The target is a subunit of the carbon-phosphorus lyase complex from Grimontia hollisae. Its binding site is a largely hydrophobic helical face, bordered by strands and loops that carry polar and charged side chains. The binder is a 115-residue nanobody, numbered sequentially rather than by an antibody scheme.

Target sequence: MSNITAGFDSPVHDAQQVFRKLMEAMSRPGKCVSLDHSTQFGTASSAATQVLLTLADNTTRLWLSRLFSADEALIENVRFHCASPVVAKKSQSAFALIKGDEPESLEGFSFGDEIYPDRSTTLILEVGGFDGGVALSFTGPGIKAPESLFVKGLNSSLLASLMAHRGAFPQGVDILLTAGNDVVAIPRSTELTLMSEEAACM

Starting nanobody: EVQLVESGGGLVQTGDSLRLSCAASGSDLSNMMFAWFRQAPGKQRELVARVWPLVGPVYADFAKVRFTISRDTAKQTVYLQMSSLRPEDTAVYYCAVFSASYDYWGQGTQVTVSS

Computed backbone of the complex, before any changes:
């Protein structure tokens, strides 16, 4: 038996459903959106797995943070189901899958350029959950009143990088926070504020 | 309410270039998917190109080499740069914006390419 996990039961239909959920998440930054399928590659969450199955293909290069780059089941399933090449350089990636408890930085990813700001890396940031941890406030397009979100399992160095690399609009990166079956979007247009240092007990 | 206004169409000769513009108003649409569609007389509306922050631009096969979609999110404007135009590109070009709940369409701009 190989490490290959089943992908979507109905690949075209299920990918379209997840795609619409991701449009919802992007339209309502800070809101928790549940993805309906249960497939999982290696140690990546079901939400992160569904994002890759929906968005990644042989033309999109994937960068993996250290813990994910050691996950052989993840890499084998991404190759099999998405055909997405794994690359060593952040700047060559269309997608990055990052384990949120690693000391990592947004520096080095593609932030797009003046003509094509959409040619940036999309970050899939795997966190521990949304039921505790640091408290973040979201403002910007798609947000009528400041939204707040708790995020578990976010390394302090990575959090500092997230806070420092906001506001370079229209250049920047879009971020999908994933945990379990849930996704929260942080588009480049969204301002983040750290609400309390006491809530940051990680 | 969201309103989309296309401009930049017109009559051109084979081999010419045109840039279509789509100005959006009524809401900040920075995170939404924009697309260009076209419809030639007697034919079904077809995708030309789309752009969305989470993925790079996607083009129909006929557009991959000759057309470029881009956006200026500060101005809420999407562009379609068309080069090496051919008579078969003659159509009404429509701008569209898609969200999970709503699809918004412009009224269209006519592009006519003469021999």
């Amino acid at each position: 038996m190989s490490n290959i996990t089943a992908g979507f039961d109905s690949p075209v239909h299920d990918a379209q459903q997840v795609f619409r959920k991701l449009m919802e998440a992007m339209s309502r930054p800070g809101k928790c959106v549940s993805l309906d399928h249960s497939t999982q590659f290696g140690t990546a969450s079901s939400a992160a797995t569904q994002v890759l199955l929906t968005l990644a293909d042989n033309t999109t290069r994937l960068w993996l943070s250290r813990l994910f780059s050691a996950d052989e089941a993840l890499i084998e399933n991404v190759r099999f189901h998405c055909a997405s090449p794994v690359v060593a350089k952040k700047s060559q990636s269309a997608f990055a899958l990052i384990k949120g408890d690693e000391p990592e930085s947004l520096e080095g990813f593609s932030f797009g350029d003046e003509i094509y700001p959409d040619r940036s890396t999309t970050l899939i940031l795997e966190v521990g959950g949304f039921d505790g941890g640091v408290a973040l406030s979201f403002t910007g397009p798609g947000i009528k009143a400041p939204e707040s979100l708790f995020v578990k399992g976010l390394n302090s160095s990575l959090l500092a990088s997230l806070m420092a690399h906001r506001g370079a609009f229209p250049q920047g990166v879009d971020i999908l926070l994933t945990a379990g079956n849930d996704v929260v979007a942080i588009p480049r247009s969204t301002e983040l504020t750290l609400m309390s240092e006491e809530a940051a007990c990680m | 309410e969201v309103q989309l206004v296309e401009s930049g169409g017109g009559l051109v000769q084979t081999g010419d270039s045109l840039r279509l513009s789509c100005a959006a108003s009524g809401s900040d649409l920075s995170n939404m998917m924009f697309a260009w569609f076209r419809q030639a007389p007697g034919k079904q509306r077809e995708l030309v190109a789309r752009v969305w922050p989470l993925v790079g631009p996607v083009y129909a096969d006929f557009a991959k080499v000759r057309f470029t979609i881009s956006r200026d999110t500060a101005k809420q404007t999407v562009y379609l740069q068309m080069s090496s135009l051919r008579p078969e590109d003659t159509a009404v070009y429509y701008c569209a914006v898609f969200s999970a709940s709503y699809d918004y369409w412009g009224q269209g701009t006519q592009v006519t390419v003469s021999s």

At the start, the binder's CDR2 loop lays Trp52, Pro53 and Leu54 around target Met26, with Asn31 and Met33 of CDR1 alongside. Each round edits the current lead, meaning the best design so far. All structures and changes in binding described here are computed, not measured.

## Round 1: Asn31Tyr

True or false: Asn31Tyr is expected to cost the nanobody some of its binding.

Prediction: True, much of the binding is lost.

Binder Asn31 sits against target Met26 and Pro187 and hydrogen-bonds to Ser189 and the Met26 backbone. With tyrosine there, the binder cannot be placed reliably, so no new contacts are available to explain the loss. The starting design remains the current lead.

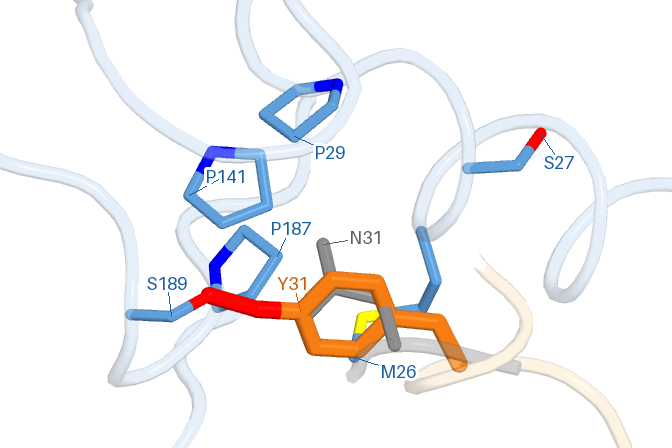
Asn31Tyr near target Met26, Pro187 and Ser189, with the old side chain gray, the new one orange and target residues blue. Each close-up shows one of several predicted models, with close polar atoms joined by dashes; some don't hold up in repeat predictions, and the text doesn't count them.

## Round 2: Asp28Asn/Asn31Tyr/Met33Asn

How does Asp28Asn/Asn31Tyr/Met33Asn alter the way the binder recognises the target?

Prediction: Recognition worsens sharply.

In the current lead, Asp28 touches target Pro141 and Met33 rests on target Phe19. This variant repeats Tyr31 and has no dependable binding geometry. Polar asparagine is plausibly a poor partner for the Phe19 ring, but the effects of the three edits cannot be separated. None is kept.

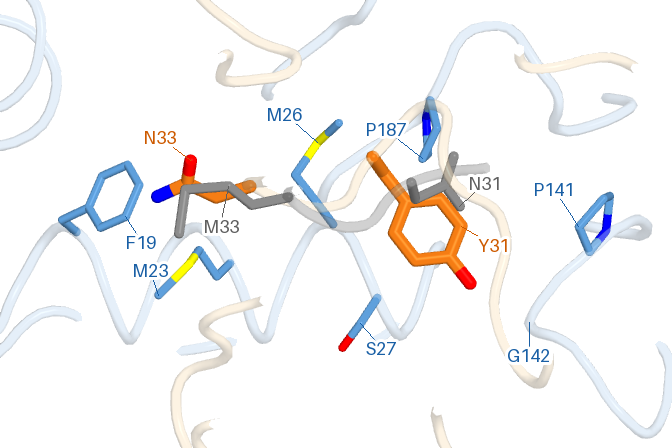
Asn31Tyr and Met33Asn with target Phe19, Met23, Met26 and Pro187.

## Round 3: Met33Tyr/Val51Leu/Val55Ala

Does Met33Tyr/Val51Leu/Val55Ala weaken the modelled interaction?

Prediction: Yes, it weakens it greatly.

Binder Met33, Val51 and Val55 meet target Phe19, Asp118 and Leu55, respectively. The edits enlarge the first two side chains and shrink the third, which may spoil the fit, although the resulting complex is too uncertain to show how. The current lead stands.

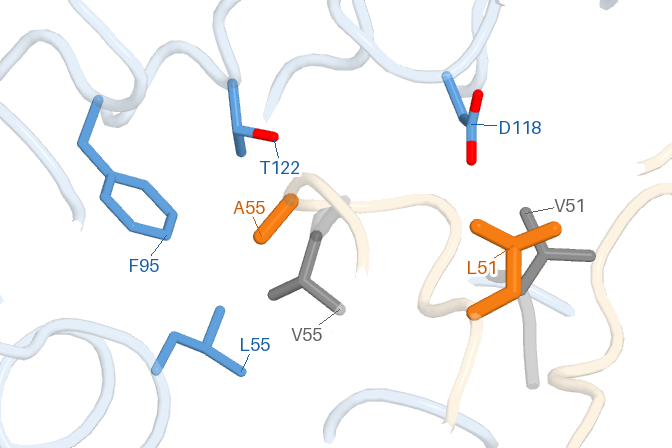
Val55Ala and Val51Leu with target Leu55, Phe95, Asp118 and Thr122.

## Round 4: Met33Leu

Good or bad for predicted binding: Met33Leu?

Prediction: Good.

Binder Met33 reaches only target Phe19, whereas leucine keeps that contact and also meets Met23. Its branched, nonpolar side chain probably suits these hydrophobic neighbours, which lie one helical turn apart. Leu33 is carried forward.

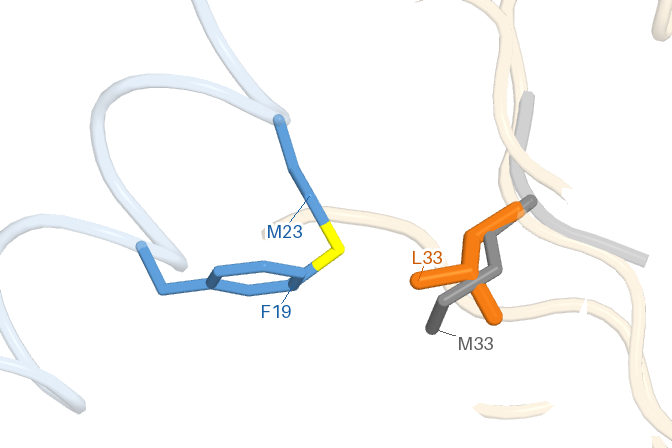
Met33Leu beside target Phe19 and Met23.

## Round 5: Asn31Tyr/Val55Gly

In which direction is Asn31Tyr/Val55Gly expected to shift affinity?

Prediction: Downward; affinity likely drops a long way.

Binder Tyr31 keeps the hydrogen bond to target Ser189 but loses the one to the Met26 backbone. Gly55 exchanges valine's contact with target Leu55 for a backbone hydrogen bond to Thr122. Elsewhere, binder Trp52 and Leu54 gain contacts while Asp28, Leu33 and Pro53 lose some. Neither edit can be blamed from this variant alone, and both are dropped.

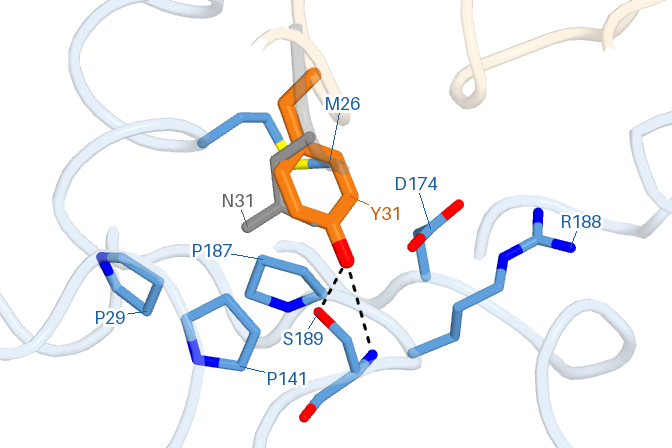
Asn31Tyr with target Met26, Asp174, Pro187 and Ser189.

## Round 6: Asn31Tyr/Pro53Val

Is computed binding preserved in the Asn31Tyr/Pro53Val variant?

Prediction: No, it is greatly reduced.

Binder Tyr31 still lies against target Met26 and Pro187, but without asparagine's hydrogen bonds. Where binder Pro53 rests on Met26, valine only grazes that residue and target Asp118 and Asp174. A small nonpolar side chain has little to offer these carboxylates, so it probably cannot make up for the lost bonds. The current lead is unchanged.

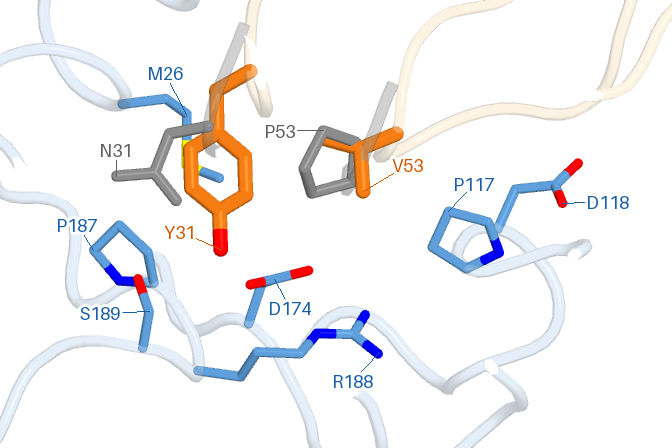
Asn31Tyr and Pro53Val with target Met26, Asp118, Asp174 and Pro187.

## Round 7: Asn31Tyr

True or false: with Leu33 in place, Asn31Tyr alone would cost the binder some predicted binding.

Prediction: True, and the loss is large.

The hydrogen bond from position 31 to the backbone of target Met26 disappears. Binder Asp28, Leu33 and Pro53 also part from target Pro141, Met23 and Met26, respectively, and gains at binder Trp52 and Leu54 apparently fail to compensate. This mirrors round 5, so tyrosine alone could account for that result. The edit is discarded.

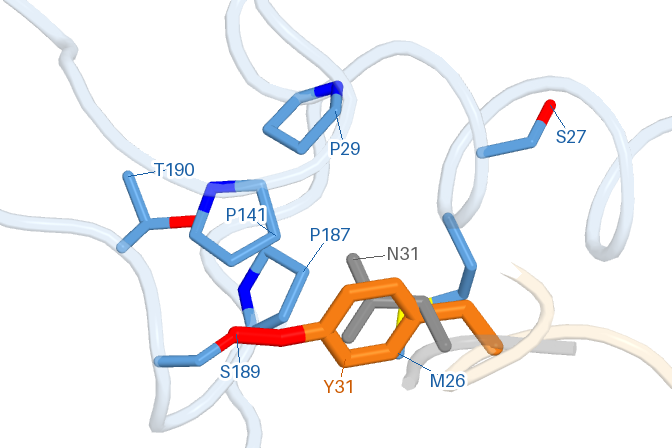
Asn31Tyr with target Met26, Pro141, Pro187 and Ser189.

## Round 8: Met32Ser/Leu54Asp/Val55Gly

What does Met32Ser/Leu54Asp/Val55Gly do to recognition of the target?

Prediction: Recognition becomes far worse.

Binder Met32 only brushes target Ser27, but Leu54 nestles among target Met26, Leu55 and Leu176, with binder Val55 beside it. Aspartate would bring a charge into this greasy patch, where shedding water is costly. That makes Leu54Asp the chief suspect, though it is not isolated and the variant has no trustworthy placement. The current lead stays.

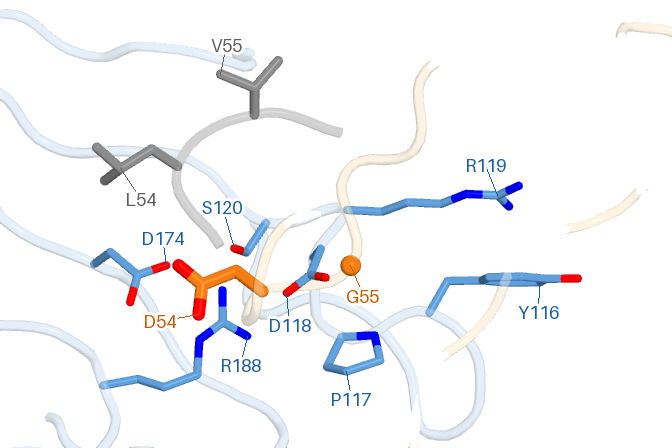
Leu54Asp and Val55Gly, laid onto the earlier design's pose, near target Asp118, Asp174 and Arg188.

## Round 9: Asn31Tyr/Pro53Tyr/Tyr102Asp

Does Asn31Tyr/Pro53Tyr/Tyr102Asp weaken the modelled interaction?

Prediction: No, the interaction tightens.

Binder Tyr53 keeps proline's contact with target Met26 and adds hydrogen bonds to Asp174 and Arg188. Tyrosine suits such a boundary, since its ring can cover nonpolar surface while its hydroxyl reaches charged groups. In CDR3, Tyr102 has no steady partner, and its replacement only skims target Arg20.

Binder Tyr31 lies against target Met26 and Pro187 without asparagine's hydrogen bonds, and binder Leu54 loses its backbone bond to target Thr122. The contrast with rounds 6 and 7 points to Tyr53 as the likely source of the gain, but Asp102 may contribute. All three edits enter the current lead.

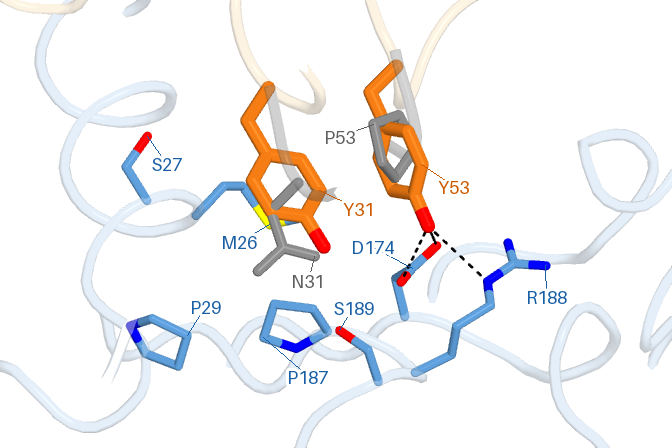
Asn31Tyr and Pro53Tyr with target Met26, Asp174, Pro187 and Arg188.

## Round 10: Val55Gly/Val58Thr

Is Val55Gly/Val58Thr good or bad for computed binding?

Prediction: Good.

The local contacts do little to explain this. Gly55 gives up most of valine's contact with target Leu55 and Phe95, and Thr58, replacing an unengaged valine, scarcely reaches target Thr54.

The gains lie elsewhere: binder Arg50 hydrogen-bonds to target Gln16 and the Val12 backbone, and binder Leu33 regains Met23, although Tyr31 leaves target Pro187. A slimmer, more flexible CDR2 may let the binder settle against the helix. Both edits are carried forward.

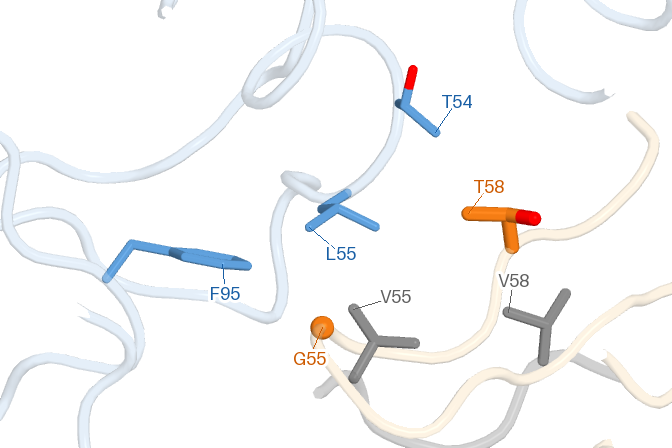
Val55Gly and Val58Thr with target Thr54, Leu55 and Phe95.

## Round 11: Gly55Arg

Which way is Gly55Arg expected to move affinity?

Prediction: Downward; affinity likely falls steeply.

Unlike glycine, arginine engages target Leu55, Thr60 and Phe95, forms a salt bridge with Asp57 and hydrogen-bonds to Thr59 and the Leu55 backbone. However, the binder shifts. Its Tyr31 gains contacts, but its Arg50 loses target Val12, Gln16 and Phe19. Attractive local bonds seem to come at the price of the overall fit, and Gly55 stays.

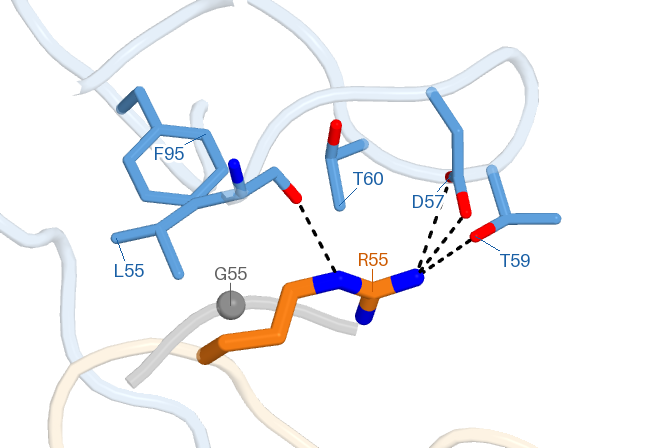
Gly55Arg with target Leu55, Asp57, Thr59, Thr60 and Phe95.

## Round 12: Tyr31Asn/Gly55Val

Does the Tyr31Asn/Gly55Val variant preserve predicted binding?

Prediction: No, binding is much reduced.

In the current lead, Tyr31 leans on target Met26 and Gly55 sits lightly by target Leu55. Restoring both starting residues leaves no credible complex to inspect. Residues that serve alongside Pro53 may no longer suit the remodelled CDR2, though either reversal could be responsible. Neither is adopted.

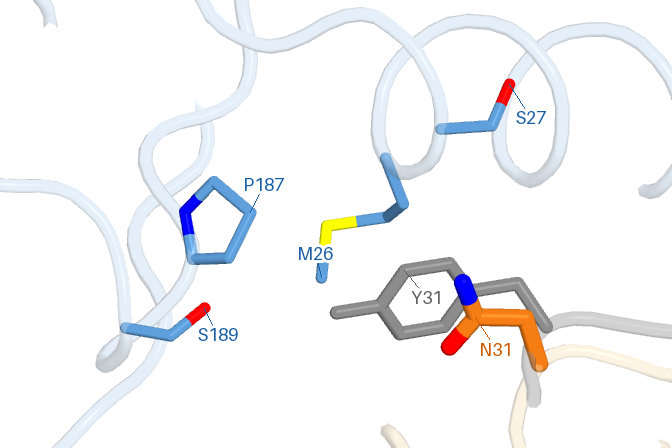
Tyr31Asn with target Met26, Ser27, Pro187 and Ser189.

## Round 13: Trp52Phe/Gly55Val/Phe98Leu

True or false: Trp52Phe/Gly55Val/Phe98Leu is expected to sacrifice some binding.

Prediction: True, a great deal is lost.

Binder Trp52 spans target Phe19, Leu22, Met23, Met26 and Leu55, while Phe98 in CDR3 meets target Gln16. Both aromatic side chains shrink, and valine returns at position 55 as in round 12. The binder's position becomes too uncertain to trace the loss to one edit. The current lead is retained.

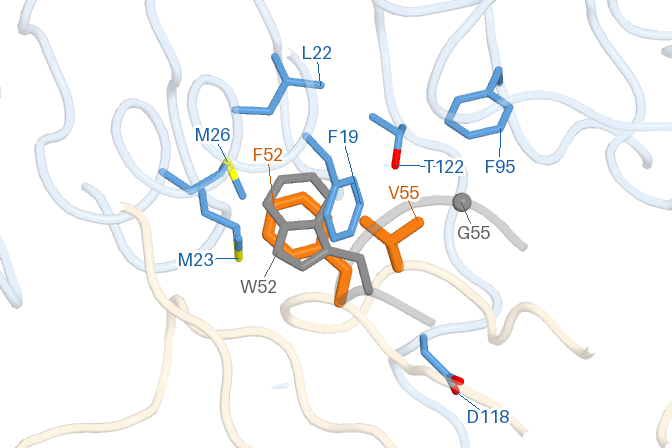
Trp52Phe and Gly55Val with target Phe19, Leu22, Met23, Met26 and Phe95.

## Round 14: Tyr53Asn

How does Tyr53Asn change the binder's recognition of the target?

Prediction: Recognition worsens severely.

Binder Tyr53 links target Met26, Asp174 and Arg188, whereas asparagine makes no lasting contact. Although it can form hydrogen bonds, it is probably too short to reach these partners. Binder Arg50 also loses its hydrogen bonds, and Leu33 slips off target Met23. This single edit supports a central role for Tyr53, which is kept.

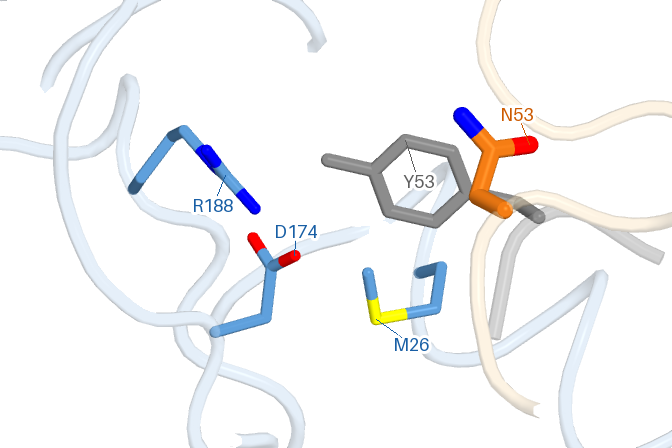
Tyr53Asn with target Met26, Asp174 and Arg188.

## Round 15: Tyr31Val

Does Tyr31Val loosen the computed interaction?

Prediction: Yes, it weakens the interaction.

Valine gives up tyrosine's contact with target Met26 and only just reaches Met23. Binder Tyr53, though unedited, loses its hydrogen bonds to target Asp174 and Arg188. The tyrosines may therefore work as a pair, which would explain why Tyr31 is useful here yet unfavorable in the variants lacking Tyr53. Tyr31 stays.

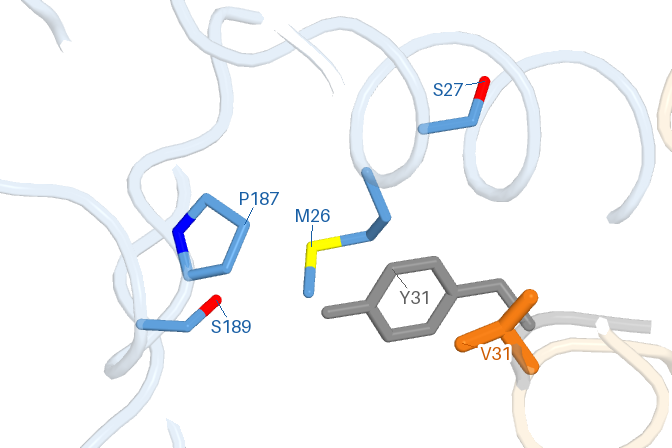
Tyr31Val with target Met26, Ser27, Pro187 and Ser189.

## Round 16: Trp52Phe

Good or bad for modelled binding: Trp52Phe on its own?

Prediction: Bad.

Phenylalanine still covers target Phe19, Leu22 and Met23 but misses Met26 and Leu55. Binder Leu54 picks up target Leu55, apparently without replacing what tryptophan's broader ring provides. The loss is smaller than in round 13, suggesting that the other edits there add to the damage. Trp52 is retained.

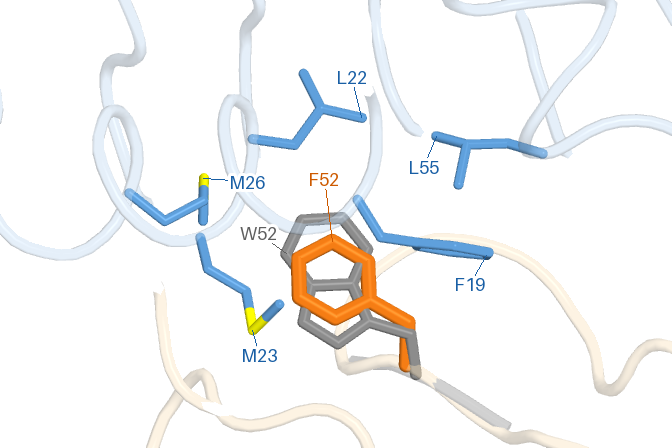
Trp52Phe with target Phe19, Leu22, Met23, Met26 and Leu55.

## What the predictions favor

The best design overall is the lead from round 10, which carries Asn31Tyr/Met33Leu/Pro53Tyr/Val55Gly/Val58Thr/Tyr102Asp. It is predicted to bind far better than the starting nanobody, and its interface is modelled with confidence.

Final nanobody: EVQLVESGGGLVQTGDSLRLSCAASGSDLSYMLFAWFRQAPGKQRELVARVWYLGGPTYADFAKVRFTISRDTAKQTVYLQMSSLRPEDTAVYYCAVFSASDDYWGQGTQVTVSS

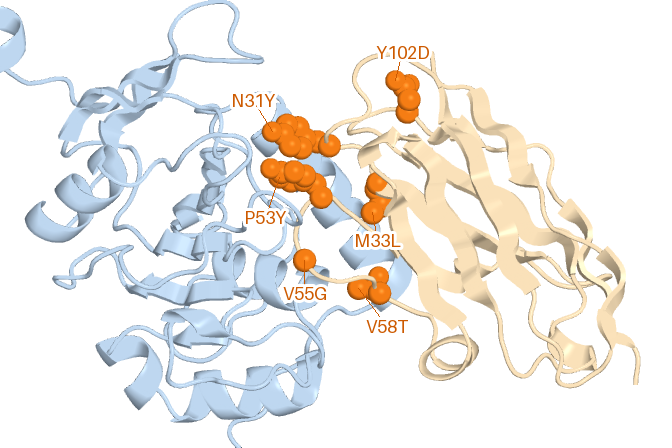
The whole final complex, with the target pale blue, the binder pale orange and the side chains that differ from the start as orange spheres.

The predictions favor a binder that covers the hydrophobic face formed by target Phe19, Leu22, Met23 and Met26. That calls for a broad aromatic ring at binder position 52, where tryptophan beats phenylalanine, and nonpolar leucines at 33 and 54. At the edge of this face they favor Tyr53, long enough to hydrogen-bond to target Asp174 and Arg188, with Tyr31 as its apparent support.

Around this core, glycine is preferred at binder position 55, where it arrives together with Thr58 and may help Arg50 reach target Val12 and Gln16. Framework Leu47 also meets Val12. From CDR3, Phe98 and Ala100 touch target Gln16 and Glu24, while the Ser99 backbone and an Asp103 salt bridge hold target Arg20. The separate value of Thr58 and Asp102 is untested.

The predictions argue against shrinking the aromatic residues at 31, 52 or 53, introducing Tyr31 without Tyr53 and, more tentatively, placing a charge at 54. They also disfavor a bulky residue at 55 in this design, even one that makes new bonds, so an edit is best judged by what happens across the whole interface.